Target, a putative adenylate kinase: MNRIAITGVPGTGKTTVANLLKKNVMNLSEIYEKAADGREEDGTWIIDTEKMATIVSNESDEDDVIEGHLSHLLGISKIAIVLRCHPTELKRRLKKREYSDEKIQENLEAECLGIITNECLEEEIETWEVDTTDMTPEKTAKEIEEIMQGSKIYTIPNIDYSNCIMDLY

Starting binder, an 85-residue minibinder: MGVKFEDLSEEEKEKLRLFFLILLRYFYERYPDPEKAVEKIISNMKLQVPSIIEDIKSNPEEFLRDAYEYFGDELREEEEKRRRR

Predicted complex (target, then binder):
Amino acid sequence: MNRIAITGVPGTGKTTVANLLKKNVMNLSEIYEKAADGREEDGTWIIDTEKMATIVSNESDEDDVIEGHLSHLLGISKIAIVLRCHPTELKRRLKKREYSDEKIQENLEAECLGIITNECLEEEIETWEVDTTDMTPEKTAKEIEEIMQGSKIYTIPNIDYSNCIMDLY
Amino acid sequence: MGVKFEDLSEEEKEKLRLFFLILLRYFYERYPDPEKAVEKIISNMKLQVPSIIEDIKSNPEEFLRDAYEYFGDELREEEEKRRRR
């Protein structure tokens, strides 16, 4: 289990940053249909993480980067790198997409509660956070490369945006 | 140091309610077994409690289960209405 997961709430820049790395990248969004057990009535995929993990193990190399908001749940990664973004800035980024107001709100709520980081910690994966709020994708990618090379001192995840929750309503 | 749910301010209760609602929405569809979903909700809430209430560290599991049951039917009903939209 040597793969590196890059994860985070939509809008934190996962895909853009992953594509700047000097590594092969597998984007989980490209395999949702193969990994699904079906769809919800609203079109949302019902993902089987064991099935997804099997596909990723068969179709990627041990030193590849796996990118996606489920990448940390597959049980195949040595390190999880969680991209974080302050909810005010995240809202600004998400409004540039064609997301509904409801989908924007759901993503802001998840970021406020740090749900992705909490999931990584519960999986007992070595978990890093990178705050992207005031960083370009290039600077973020450089920091991730330093993590992968062992050039950064480990810091226990400590980014807490939960005090923003009341501001969302 | 046993802070009880009924001793919380109305603002603290509302923050807990919002966190439970958000986590219910996040985990309810991910875990078809309702008991497993509740386990995940409580587990995640343990990480949020210090940011809300600094004094409940001695029995966070029991406190959070009591708080979840206090809101229980309301939150489940609200989420079911949301899922039908």

The site was a largely helical face of the target, with hydrophobic L113, I115, I165, M166 and Y169, polar N118 and S162, and acidic E106, E109, E119 and E122. The binder met it mainly through helices 1 and 2. Every residue numbered above 85 below is the target's, and every edit is the binder's. All structures and changes in binding were computed, and none was measured.

Step 1 made I22N, S43R and Q48L in the starting binder. On helix 1, I22 had rested against target E109, L113 and I165. On helix 2, S43 had hydrogen-bonded to E122, and Q48 had touched L113 and hydrogen-bonded to its backbone. The predicted consequence was greatly weakened binding, and the edits were dropped. No reliable pose emerged. Burying a polar asparagine among hydrophobic side chains may have been costly, though the edits could not be separated.

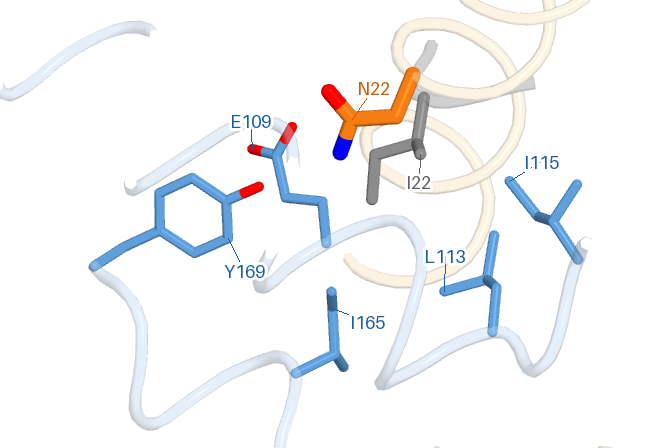
I22N near target E109, L113 and I165, with the old side chain gray, the new one orange and target residues blue. The close-ups each come from a single predicted structure, whose polar contacts are dashed; the description keeps to bonds found in a majority of the models.

Step 2 made L18E and Y26F on helix 1, where L18 had touched target M166 and Y169, and Y26 had touched I115. With these in place, the binder was expected to bind worse, so neither was kept. F26 reached E109, A110, L113 and I115, while E18 held M166 but lost Y169. A carboxylate on that hydrophobic patch may have outweighed the phenylalanine's wider contact.

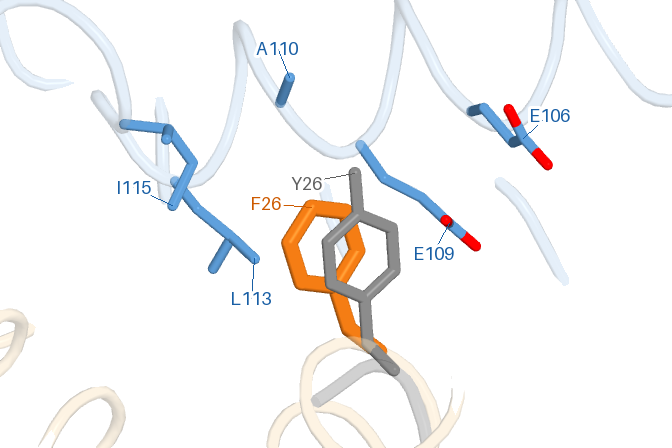
Y26F beside target E109, A110, L113 and I115.

Step 3 altered helix 1 by I22Y, E29D and R30Y. I22 had lain against target L113 and its neighbours, E29 had sat near the like-charged target E40, and R30 had formed a salt bridge with E119. The modelled grip loosened sharply, and the working design stayed unchanged. The variant could not be placed with confidence. Crowding at 22 and the loss of the arginine's charge were both possible causes.

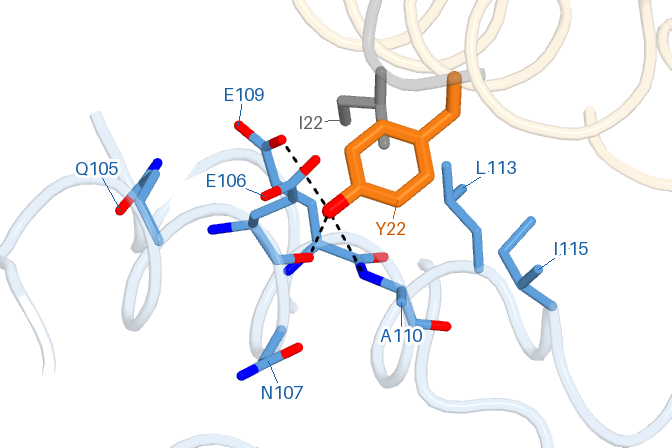
I22Y near target E109, A110, L113 and I115.

Step 4 made F27W, R30Q and N44G. F27 had only grazed target I115 and E119, R30 had paired with E119, and N44 on helix 2 had touched and hydrogen-bonded to N118. This variant was predicted to bind far more loosely and was set aside. Its pose was too uncertain to read. Two polar interactions had been given up, and glycine tends to destabilize a helix, either of which might have mattered.

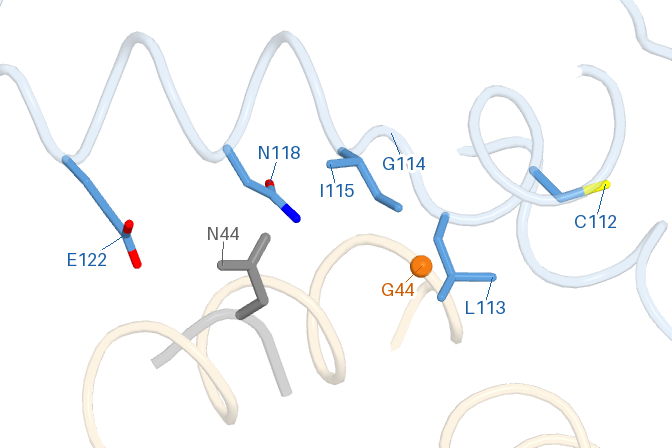
N44G near target L113, I115 and N118.

Step 5 made Y26L and R82K. Y26 had leaned on target I115, and R82, on helix 4, had formed a salt bridge with E106. For complex formation, the computed result was a loss, and both edits were discarded. The pose shifted, with L26 touching E109 and I115 and K82 making no lasting contact. Lysine kept the charge, but perhaps lacked the reach and hydrogen-bonding geometry of arginine.

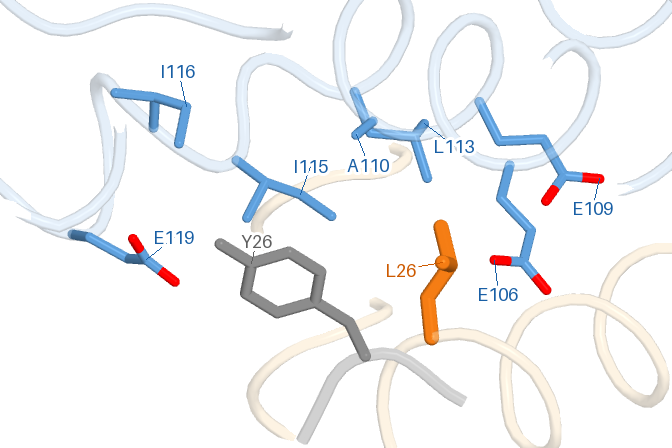
Y26L beside target E109 and I115.

Step 6 made I22P, R25K and R82M. I22 had contacted target E109, L113 and I165, R25 on the same helix had brushed E109, and R82 had paired with E106. The predicted consequence was much weaker binding, so the starting binder remained the working design. No dependable pose was found. Proline lacks the backbone NH that a helix needs and probably distorted helix 1, while methionine could not replace a salt bridge.

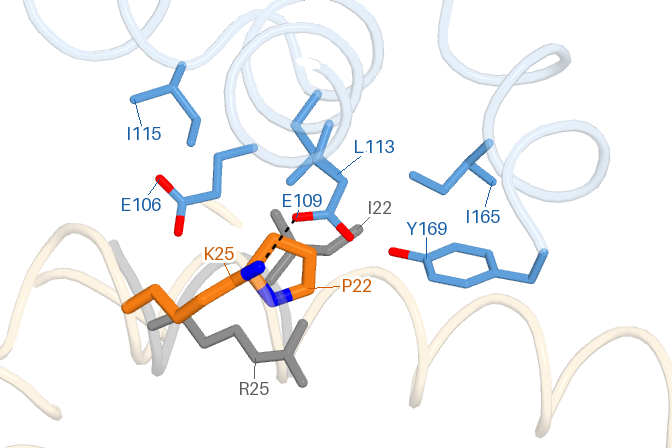
I22P and R25K near target E106, E109 and L113.

Step 7 made V38M, Q48L and S51Y, all on helix 2. V38 had made no stable target contact, Q48 had touched target L113 and bonded to its backbone, and S51 had hydrogen-bonded to S162. With these in place, the binder was expected to bind better, and it became the working design. L48 stayed against L113, Y51 lay against D160, and M38 remained off the interface. Binder F27 also settled onto I115, while L18 lost M166. Added nonpolar contact may have more than repaid the two lost hydrogen bonds. Q48L had also been in step 1, so it was evidently tolerable in at least this combination.

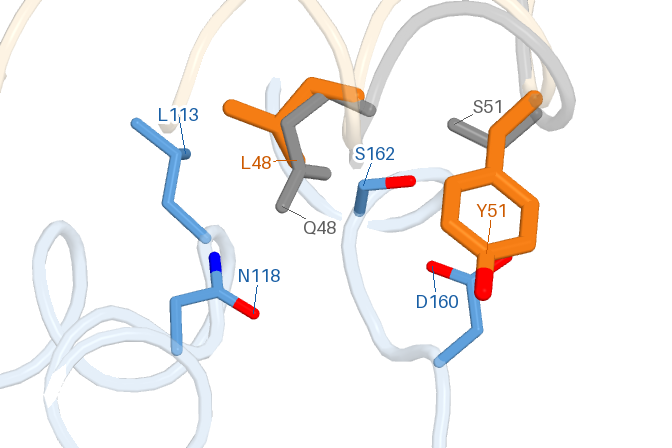
Q48L and S51Y with target L113, D160 and S162.

Step 8 altered the new working design by I22V and L47R. I22 had touched target E109, L113 and I165, and L47 on helix 2 had rested on N118. The modelled grip tightened, and both edits were carried forward. V22 kept E109 and L113 but no longer reached I165, and R47 still lay on N118. Binder L18 regained M166, and the hydrogen bond to N118 passed from binder N44 to S43. Valine may have let helix 1 seat more comfortably, and arginine may have suited the acidic surroundings, although it formed no salt bridge. Neither edit could be credited alone.

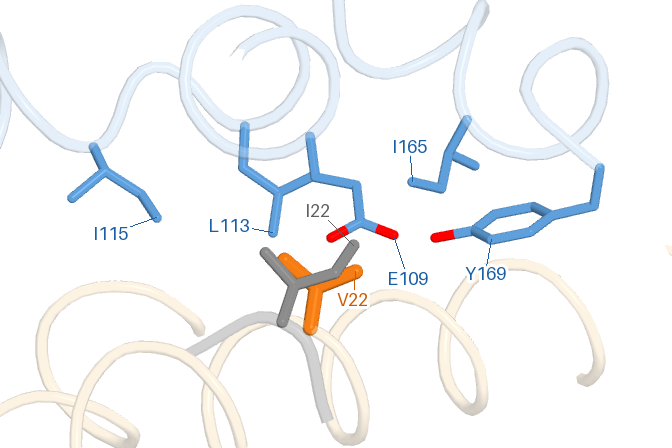
I22V among target E109, L113 and I165.

Step 9 made V22F and R25F. V22 had touched target E109 and L113, and R25 by now formed a salt bridge with E109. This variant was predicted to bind much more loosely than the working design and was dropped. F22 spread across E106, E109, A110, L113 and I115, and F25 touched E106. However, the pose moved, and binder E14, K15 and L18 lost contacts with I165 or M166. The rings probably levered helix 1 off that patch, besides costing the salt bridge to E109.

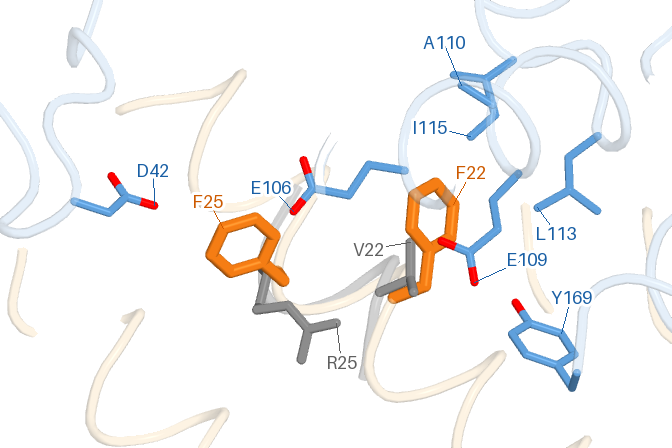
V22F and R25F with target E106, E109, L113 and I115.

Step 10 made N44G and R47H, at two residues that had both lain against target N118. The computed effect on complex formation was a loss, and neither was retained. H47 still touched N118, but G44 hardly did, and binder S43 lost its hydrogen bond to it. Thinner cover over N118, a more flexible helix or the reduced positive charge could each have contributed.

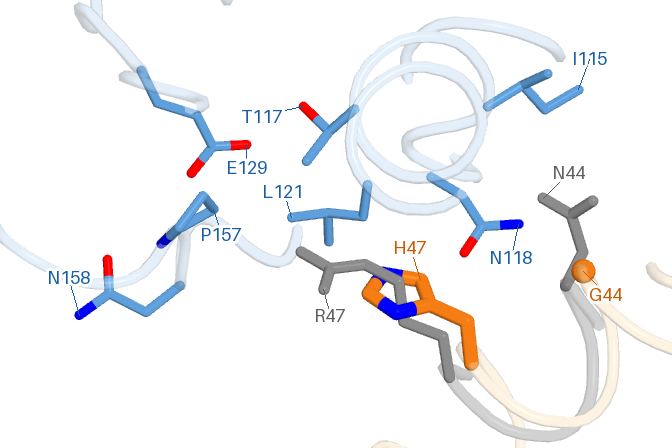
N44G and R47H around target N118.

Step 11 made V22R and L23Y on helix 1. V22 had contacted target E109 and L113, and L23 had covered L113 and I115. The predicted consequence was severely weakened binding, and the working design stood. In a shifted pose, R22 formed a salt bridge with E109 and touched Q105 and E106, while Y23 only skimmed E109 and L113. Binder E14 and K15 came away from the I165 and M166 patch. The new ion pair apparently did not make up for the disrupted hydrophobic fit.

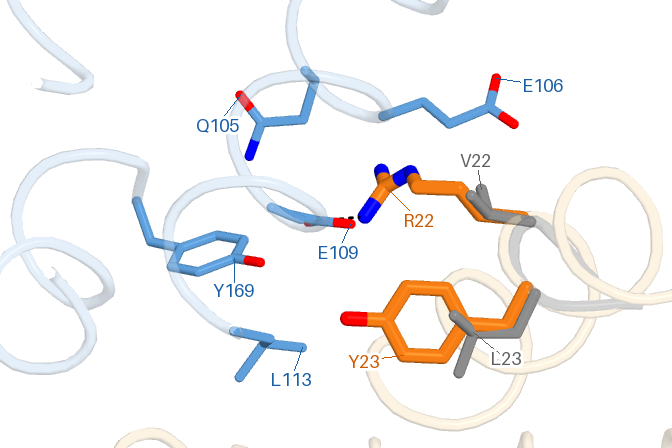
V22R and L23Y near target Q105, E106, E109 and L113.

Step 12 made S43E, N44E and L48F on helix 2. S43 had hydrogen-bonded to target N118 and E122, N44 had touched N118, and L48 had touched L113. With these in place, the binder was expected to bind far worse, and they were discarded. Neither glutamate held a contact, F48 touched L113 and S162, and the pose moved, taking binder L23 off I115. Repulsion from the target's E119 and E122 was a likely contributor.

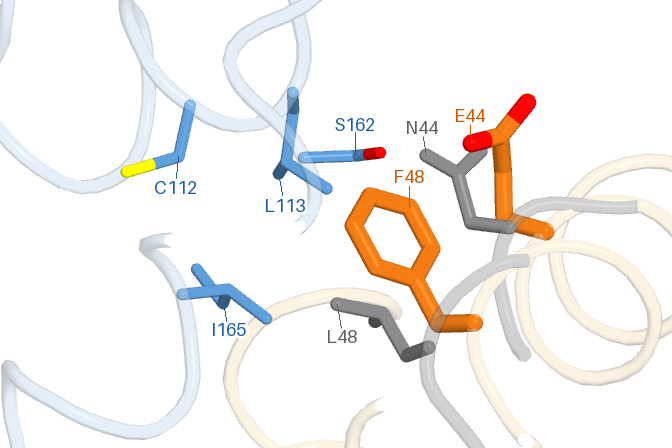
L48F and N44E near target L113, S162 and I165.

Step 13 altered the binder by L18E, V22K and R47Y. L18 had lain against target I165, M166 and Y169, V22 against E109 and L113, and R47 against N118. The modelled grip became far looser, and nothing was carried forward. The complex had no trustworthy pose. Charges at two hydrophobic positions on helix 1 were the likeliest cause, in line with steps 2 and 11.

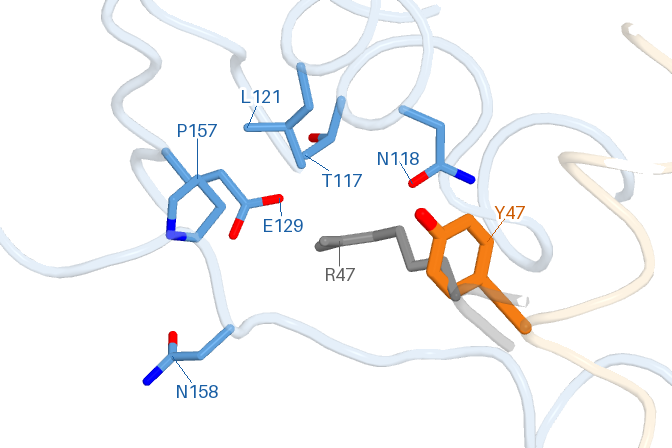
R47Y near target T117, N118 and L121.

Step 14 made F19G, K40Y and N44L. F19 on helix 1 had contacted target L113, S162 and I165, K40 on helix 2 had formed a salt bridge with E122, and N44 had touched N118. This variant was predicted to bind far more loosely and was set aside. G19 scarcely reached L113, and binder R47 left N118. Y40 touched E119 and E122 and hydrogen-bonded to E123, while L44 touched I115 and N118. Those contacts probably could not offset the cavity at 19 and the missing salt bridge.

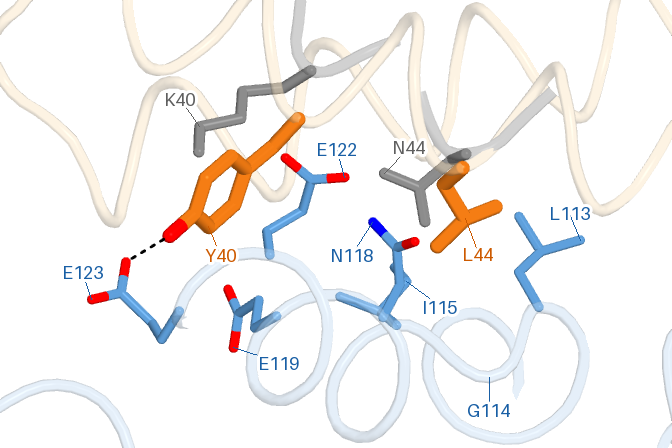
N44L and K40Y with target I115, N118, E119, E122 and E123.

Step 15 made I42M, Y51R and I53S. Y51 had rested on target D160, while I42 in helix 2 and I53 in a loop had made no lasting target contact. The computation showed little difference in complex formation, so the working design was kept. R51 touched D160 and formed a salt bridge with it, binder R47 hydrogen-bonded to the backbone of P157, and M42 and S53 stayed off the interface. The contacts did not explain why the new bonds brought no gain.

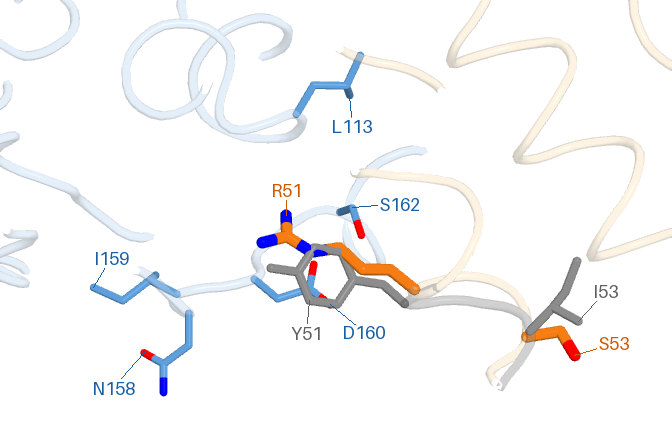
Y51R and I53S near target N158, D160 and S162.

The best design overall was the one from step 8, carrying I22V, V38M, L47R, Q48L and S51Y. It was predicted to bind far better than the start, with a confidently modelled interface.

Final binder: MGVKFEDLSEEEKEKLRLFFLVLLRYFYERYPDPEKAMEKIISNMKRLVPYIIEDIKSNPEEFLRDAYEYFGDELREEEEKRRRR

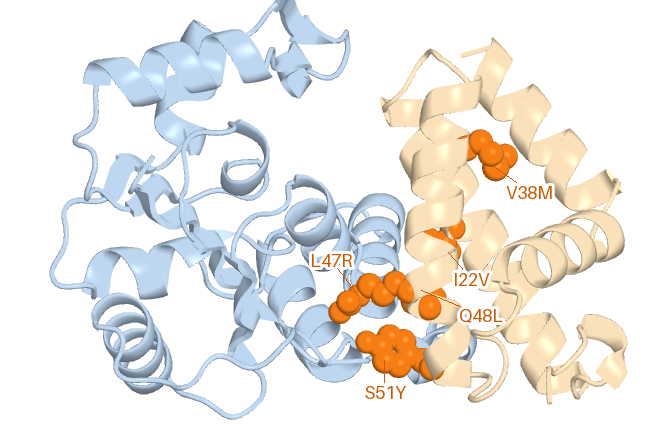
The whole final complex, with the target pale blue, the binder pale orange and the side chains that differ from the start as orange spheres.

Since every step combined edits, the preferences at single positions remained inferences. The predictions favored a hydrophobic core on the binder: L18 on target I165, M166 and Y169, F19 on L113 and I165, L23 on L113 and I115, Y26 and F27 on I115, and L48 on L113. Position 22 did best with a compact, branched aliphatic side chain. Every variant with an aromatic, polar, charged or proline residue there was predicted to bind far worse.

Around that core, the predictions favored basic side chains facing target acids, with binder R25 at E109 and K40 at E122. They also favored a small hydrogen-bonding S43 at N118 and E122, with N44 and R47 covering N118. Either tyrosine or arginine at 51 appeared to suit D160. They disfavored acids at 18, 43 and 44, glycine at 19 and 44, and bulky additions that gained local contacts while drawing helix 1 away from target I165 and M166.